Minibinder design against phospholipid scramblase

The target is a phospholipid scramblase from Anura, possibly a single domain of it.

Target sequence: MAGPPVIPPGLENLVQMDEIRIKQTRRSTFQSYCTYDLLAPNGALLYQAEERRECCGPRIDVSVQNPHGQHVLLLLLPSSYCSWETQLQVSSGSGTLLGFIDRSWSTMNFTILTPTGEKSLKVQGPGWGGGFMSDANFQVIMYNSQAALGLITRVWRGMKKEFMSPNDYYTVKFPRDLDVKVKALLVACTIYIDFLHYEERNRSS

Starting binder sequence: MRFIVVADEENDRAELIYLTPDGWPKPYISFADGQIRINPDDDEPGLSLDELQRRFDEQLRRQGLDEFRRRFNERFDQARRQ

Predicted structure:
Amino acid sequence: MAGPPVIPPGLENLVQMDEIRIKQTRRSTFQSYCTYDLLAPNGALLYQAEERRECCGPRIDVSVQNPHGQHVLLLLLPSSYCSWETQLQVSSGSGTLLGFIDRSWSTMNFTILTPTGEKSLKVQGPGWGGGFMSDANFQVIMYNSQAALGLITRVWRGMKKEFMSPNDYYTVKFPRDLDVKVKALLVACTIYIDFLHYEERNRSS
Amino acid sequence: MRFIVVADEENDRAELIYLTPDGWPKPYISFADGQIRINPDDDEPGLSLDELQRRFDEQLRRQGLDEFRRRFNERFDQARRQ
């Protein structure tokens, strides 16, 4: 007679989801920070994510909020002069640690870790040059298996009309019965992927 | 014990995944290429092939994968005869 899994406060809308769409939005053409709409497949707004920028602050500091303004996830990558810190910390809105997302140095491959540091999932990006001017697929795989658990896709919308505005969006697909905190970690991984993609574009001059 | 079935419709494969009490997914049994593999980190519970098929079938039904479920059961029945 096991009780149901604990749902982090504010993430109840993920329980029945098997797909989330993540669309980058911006408030100003001169701001360097990112905002996101997190949508159900039917277009209903589930959450919004907002990057917070502080002088000498963390490299990534993103708050995910429900439509009532309650914080439901916090994504934090501390700044480091030595660049060893590649591990995104993911917490609930109450500050409870949900897990970590560790990036292999210089790659688009990630490991999703439990709060105790146990490896659970891999997120493997496209190979050499993949995803440029095309869809980019990130396979969500069980860490010690070839079992594909889900898929993160950056859907490329073309650049004919609005090259300088974000047209791309992400889809995050996973089993409906997956634990909500693991779904949240996959959403967080998708935002991390977008940050890295955006940084690469901004370095191109 | 809670289970998830993940279907690979393109390759007629399926994976039975269990969730730990804390909700973390672990691989358990895979079905592919007409063969059943049990992942090495598990104590084998001694489930019959009929019980395994029922668990896969129920989860595929819950996911609304009726065409794949039919093909899966045909492939599973064939694997049982071997």

Every structure and outcome here comes from computer prediction, and none from an assay.

1. The first variant is I4K+L19H. Binder I4, on strand 1, rests against target loop residues P175, D177 and L178, while binder L19, on strand 2, grazes target D177. The pair is computed to be strongly unfavorable relative to the starting design. No reliable binding arrangement emerges. Lysine may suit the nonpolar proline and leucine poorly despite the nearby aspartate, but its effect cannot be separated from the histidine's.

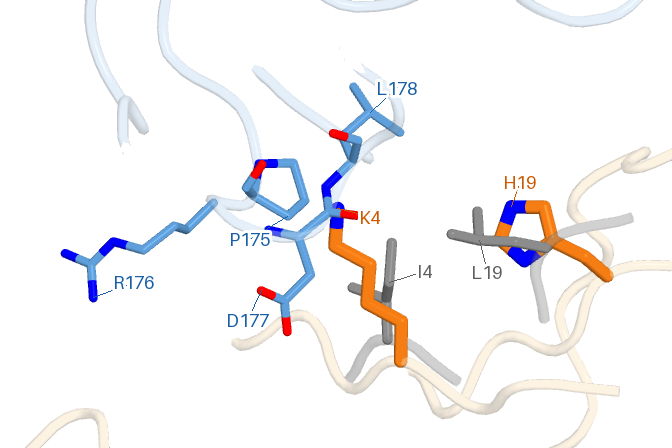
I4K+L19H overlaid on the starting pose, with old side chains gray, new ones orange and target P175, R176, D177 and L178 blue. Throughout, dashed lines are the polar contacts of just the one model drawn; the text follows the consensus of the predictions, so the two can differ.

2. P27T+E44D changes a strand 3 proline that touches target M142 and S145, and a loop glutamate with no lasting target contact. The computed effect is essentially neutral, so the starting sequence remains the working design. Binder T27 hydrogen-bonds to target S145, which may offset the lost proline packing.

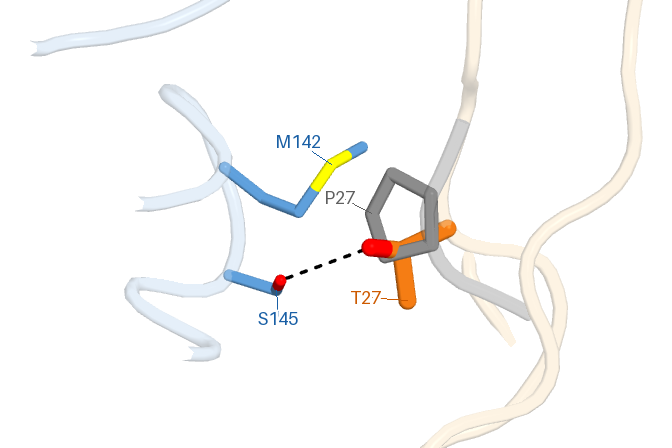
Binder P27T beside target M142 and S145.

3. In V6I+W24M, the strand 1 valine only brushes target A148, L149 and P175. The strand 3 tryptophan lies against target T114, P115 and S120 and the helical K181, V182 and L185. This variant is computed to be unfavorable. Binder I6 now packs against target L149, but the methionine retains only target T114 and V182. A thin, flexible chain probably cannot cover the surface that the broad indole ring spans.

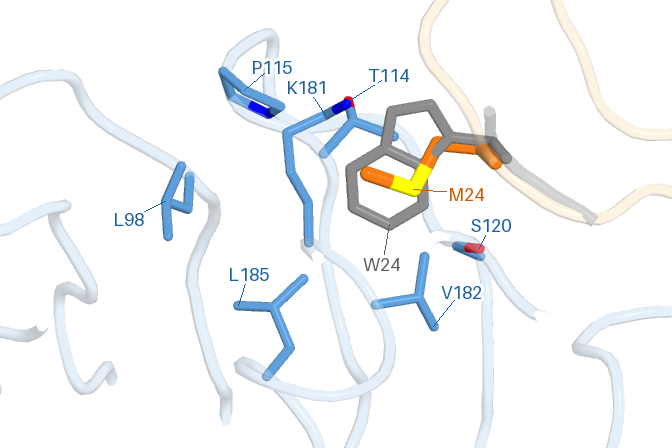
Binder W24M among target T114, P115, S120, K181, V182 and L185.

4. I4F+L19M+D41L replaces the isoleucine on target P175, D177 and L178, the leucine skimming target D177, and a loop aspartate outside the interface. The prediction is about level with the working design, which is retained. The phenylalanine keeps the isoleucine's partners and adds target L149, while the methionine reaches target L178 and D179. These positions seem to tolerate other hydrophobic residues, although the extra contacts bring no evident gain.

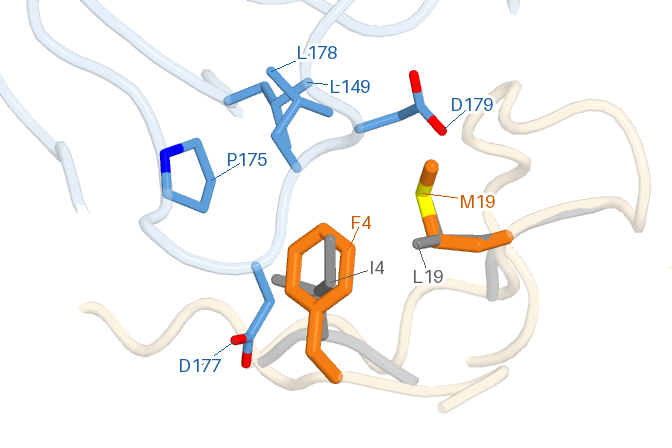
Binder I4F+L19M with target L149, P175, D177, L178 and D179.

5. L19Y+P27T alters the leucine bordering target D177 and the proline on target M142 and S145. The computed result is unfavorable. The tyrosine settles against target D177 and L178, which binder I4 loses, and binder R62 gives up its salt bridge to that aspartate. The threonine makes only faint contact, while binder V6 and W24 gain target A147 and I112, respectively. Since P27T is tolerated in variant 2, the likelier cause is the tyrosine displacing its neighbors.

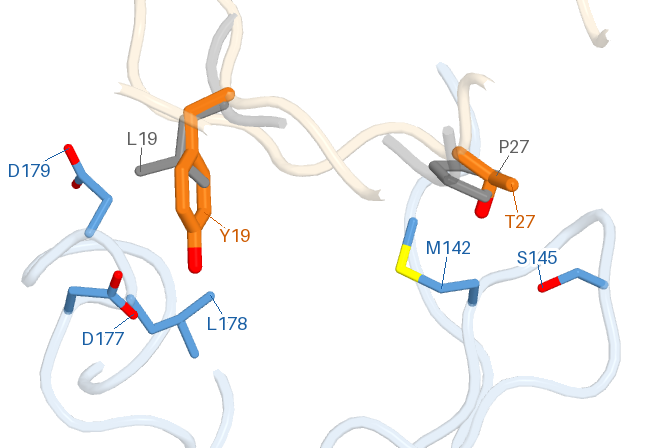
Binder L19Y+P27T with target M142, S145, D177, L178 and D179.

6. W24I+P25F changes adjacent strand 3 residues: the tryptophan spanning target T114 to the K181 helix, and a proline against target M142 and L178. Together they are computed to be highly unfavorable. The binder can no longer be placed with confidence. Losing the indole surface and the proline's backbone restraint could both contribute.

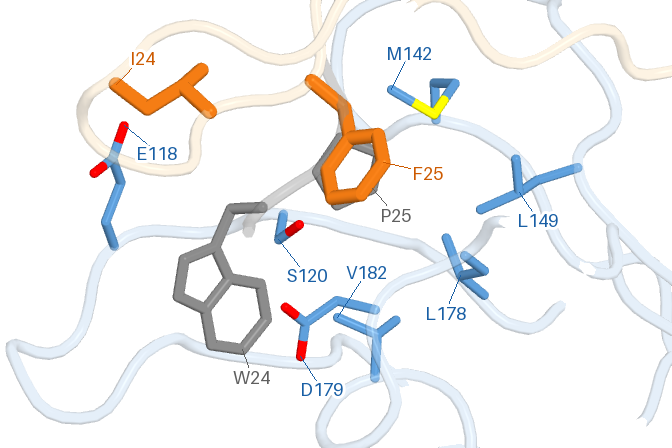
Binder W24I+P25F overlaid on the earlier pose, near target S120, M142, L149, L178 and V182.

7. In E9R+E15D+A79L, only binder E15, on strand 2, has a steady partner, target A147. Binder E9 sits in a loop and A79 in helix 2. The combination is computed to be favorable and becomes the working design. The shorter aspartate still touches target A147, while binder R13 gains target Q146 and binder P25 gains target L149. A subtle reseating or the shift toward positive charge may help, but no single substitution can be credited.

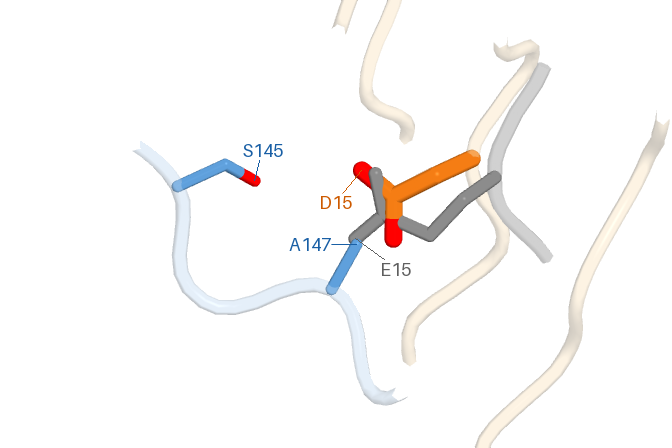
Binder E15D beside target S145 and A147.

8. D15T+W24Y replaces the new aspartate at target A147 and the tryptophan between the target's T114 loop and K181 helix. Against the updated working design, it is computed to be strongly unfavorable. The threonine keeps target A147. The tyrosine hydrogen-bonds to the backbone of target L98 but lacks the tryptophan's contacts with target S120 and L185. Binder P25 picks up target V182, and the contacts gained in variant 7 disappear. A new hydrogen bond apparently does not repay the lost packing.

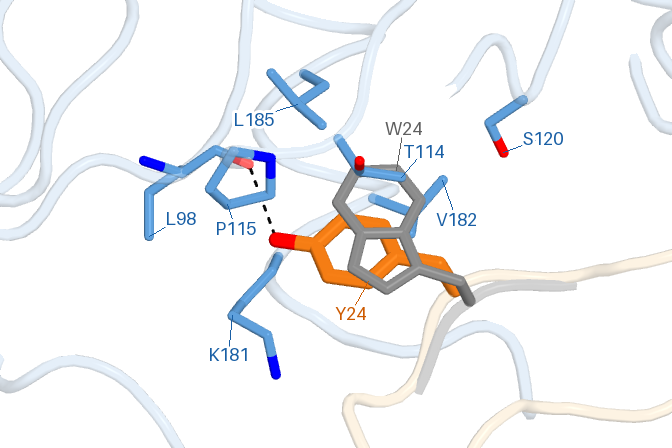
Binder W24Y among target L98, T114, P115, S120, K181, V182 and L185.

9. R2N+D8M+K26H changes two strand 1 residues that lightly touch target D177 and A148, respectively, and a strand 3 lysine salt-bridged to target E118. The set is computed to be unfavorable. The asparagine has no stable partner, the methionine leans on target A148, and the histidine just reaches target M142. Loss of the salt bridge is a plausible cause, since histidine is shorter than lysine and mostly uncharged.

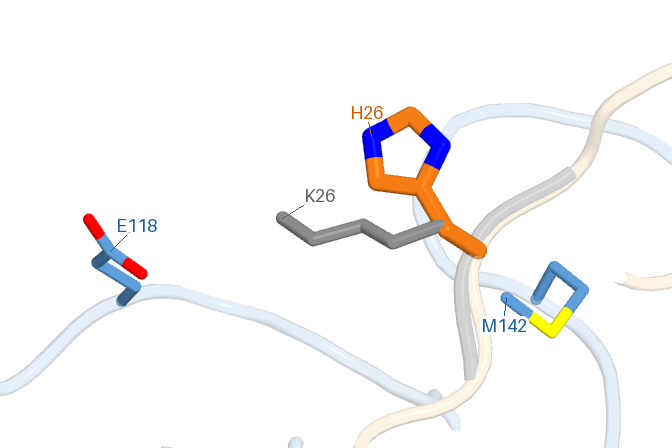
Binder K26H with target E118 and M142.

10. D22Y+W24S alters a loop aspartate that has a backbone hydrogen bond with target K181, and the tryptophan lying against that same lysine and its neighbors. A large unfavorable change is computed. The resulting placement is too uncertain for contacts to be read. Serine offers little of the indole's nonpolar surface, and tyrosine may also disturb the loop.

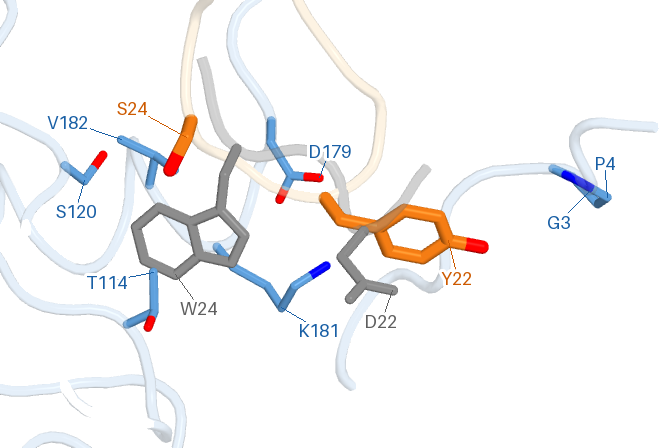
Binder D22Y+W24S near target T114, S120, D179, K181 and V182.

11. V6Y+G23Y+W24S replaces the valine now resting on target L149, a strand 3 glycine close to target D179, K181 and V182, and the tryptophan on the target's T114 loop and K181 helix. The variant is computed to be very unfavorable. No dependable complex is predicted. The added rings do not rescue a design with serine at binder position 24, and one in place of glycine may crowd the target helix.

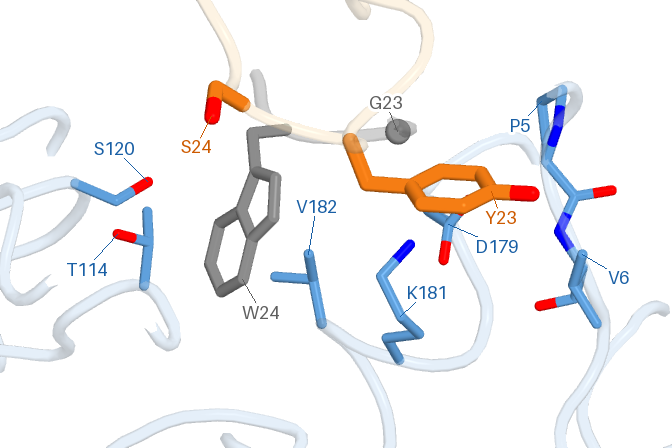
Binder G23Y+W24S overlaid on the earlier pose, near target T114, S120, D179, K181 and V182.

12. D15K+P21F reverses the charge next to target A147 and replaces a loop proline that has no regular target partner. The computation comes out sharply unfavorable. The binder's position is unresolved, so contacts offer no explanation. The proline may shape the loop leading into strand 3, or lysine may fit poorly where aspartate sat.

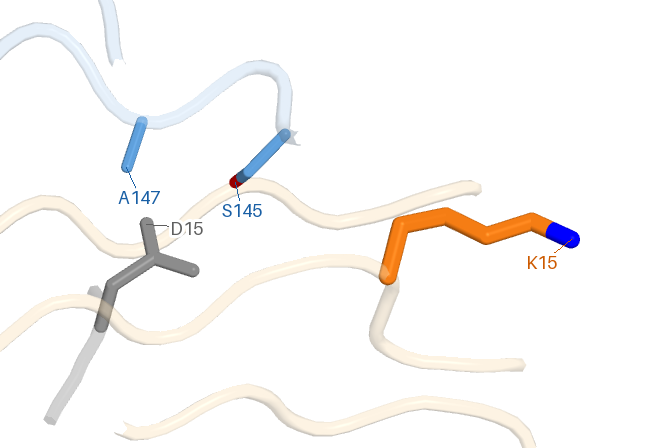
Binder D15K overlaid on the earlier pose, beside target S145 and A147.

13. P21V+W24Y changes that noncontacting proline along with the tryptophan whose partners include target S120, V182 and L185. This pairing is computed to be strongly unfavorable. Unlike variant 8, which also carries W24Y, it yields no credible docking. That difference fits a structural role for binder P21 without establishing one.

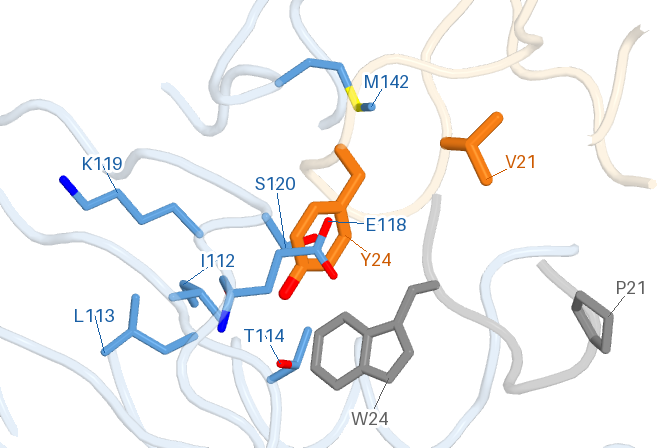
Binder P21V+W24Y overlaid on the earlier pose, near target I112, T114, E118, S120 and M142.

14. R13L+W24V replaces the strand 2 arginine touching target Q146 and the tryptophan bridging the target's T114 loop and K181 helix. The computed outcome is unfavorable by a wide margin. The leucine has no steady contact, and the valine reaches only target S120. Binder D22 loses its hydrogen bond and sits near the like-charged target E118, while binder D15 and P27 lose target A147 and S145, respectively. Such scattered losses suggest that the binder shifts as a whole.

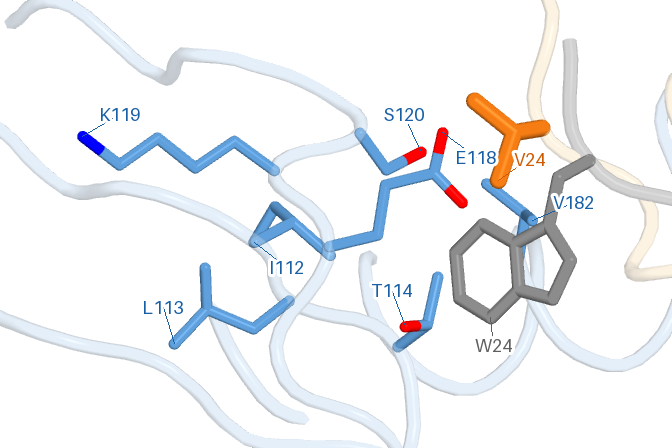
Binder W24V with target I112, T114, E118, S120 and V182.

15. P25M+P27S removes two prolines that share target M142, the first also touching target L149 and L178 and the second target S145. The double substitution is computed to be highly unfavorable. No trustworthy binding mode remains, perhaps because the segment around binder W24 becomes more flexible. Position 27 accepts threonine in variant 2, so suspicion leans toward P25M, though serine need not behave like threonine.

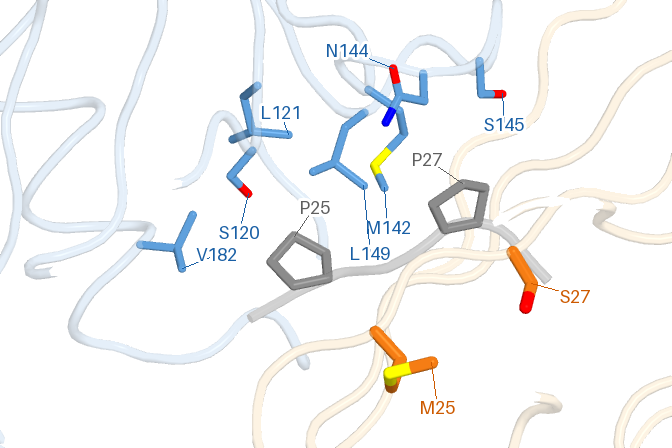
Binder P25M+P27S overlaid on the earlier pose, near target M142, N144, S145 and L149.

16. P21W+P25V+R62E changes the noncontacting loop proline, the proline on target M142, L149 and L178, and a helix 1 arginine now only in marginal contact with target D177. The trio is computed to be strongly unfavorable. The modelled arrangement is unreliable. A looser backbone and repulsion between the new glutamate and target D177 are both possible causes.

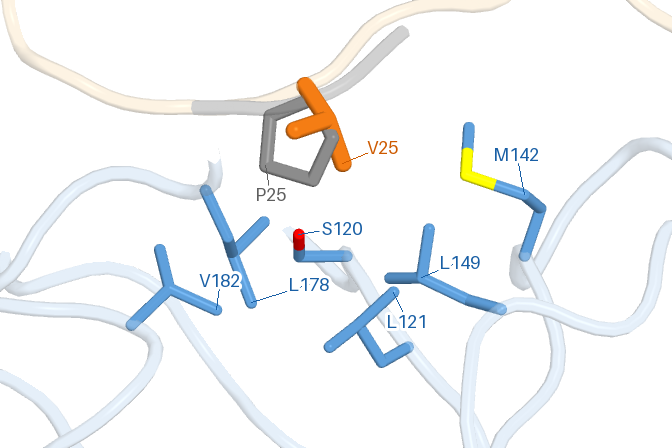
Binder P25V among target S120, L121, M142, L149, L178 and V182.

17. Y18R+R37T substitutes a strand 2 tyrosine and a strand 4 arginine, neither in sustained contact with the target. The pair is computed to be favorable and joins E9R+E15D+A79L in the working design. Neither new residue engages the target, but binder I17 gains target L149 and binder P25 loses target L178. The contacts do not clearly explain the gain, which may reflect a small adjustment of the binder's sheet.

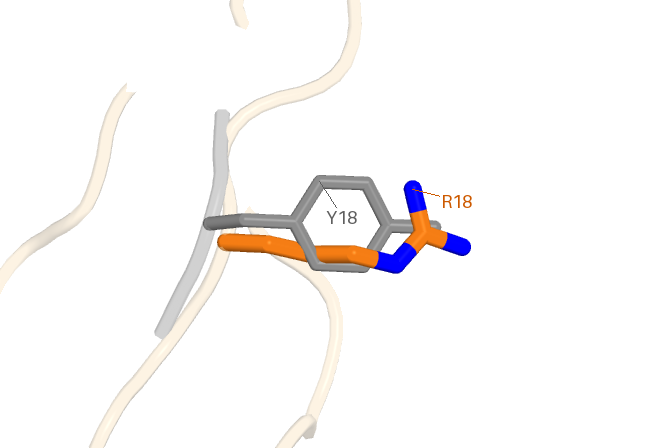
Binder Y18R, with no target residue near enough to be drawn.

18. D15A+I17Y alters two strand 2 residues, the aspartate at target A147 and the isoleucine against target M142 and L149. It is computed to be strongly unfavorable and is not kept. The tyrosine retains the isoleucine's partners and adds packing and hydrogen bonds to the backbone of target A147 and A148, while the alanine scarcely reaches target A148. Binder R13, P25 and P27 lose target Q146, L149 and S145, respectively. The larger ring may win its local contacts by pushing the surrounding interface apart, though losing the aspartate could also matter.

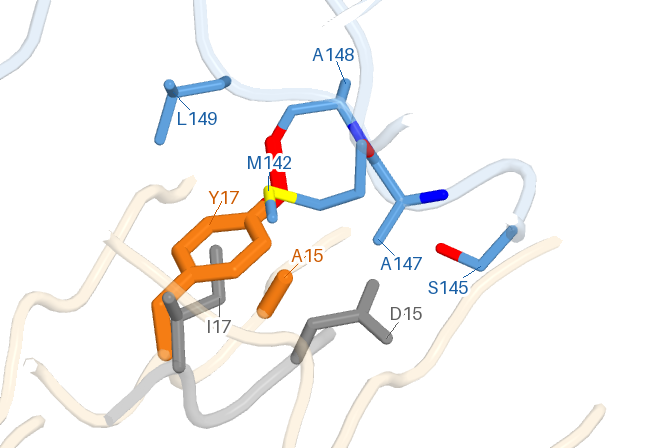
Binder D15A+I17Y with target M142, S145, A147, A148 and L149.

The best design is variant 17, which carries E9R+E15D+Y18R+R37T+A79L. It is computed to be far more favorable than the start, and its interface is predicted with confidence.

Final binder sequence: MRFIVVADRENDRADLIRLTPDGWPKPYISFADGQITINPDDDEPGLSLDELQRRFDEQLRRQGLDEFRRRFNERFDQLRRQ

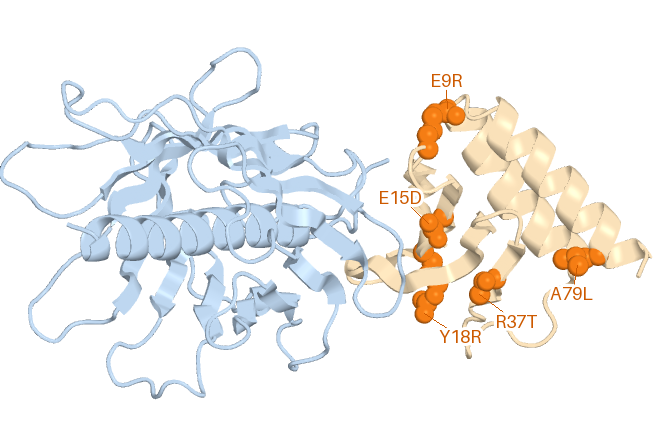
The whole final complex, with the target pale blue, the binder pale orange and side chains that differ from the start as orange spheres.

The predictions favor an interface built around binder W24, whose large, flat ring covers target T114, P115, S120, K181, V182 and L185. Every variant replacing it fares worse, whether with an aliphatic, polar or smaller aromatic residue, although each also carries another substitution. Around it, they favor keeping binder P21 and G23, D22 with its backbone hydrogen bond to target K181, P25 against target M142 and L149, and a positive K26 opposite target E118. Binder position 27 appears to accept proline or threonine beside target S145.

On the flanks, the modelled preference is for a hydrophobic residue, isoleucine or phenylalanine, at binder position 4 against target P175, D177 and L178. Binder I17 supplies compact nonpolar packing on target M142 and L149, and binder R13 and D15 meet target Q146 and A147. At binder position 19, leucine or methionine is tolerated.

The predictions argue against shrinking binder W24, loosening the proline-rich backbone around it, and combinations that put lysine at binder position 4 or 15 or tyrosine at 17 or 19. Extra contacts alone are a poor guide. Both computed gains leave the central residues intact and come from sets of substitutions lying mostly or wholly outside the interface.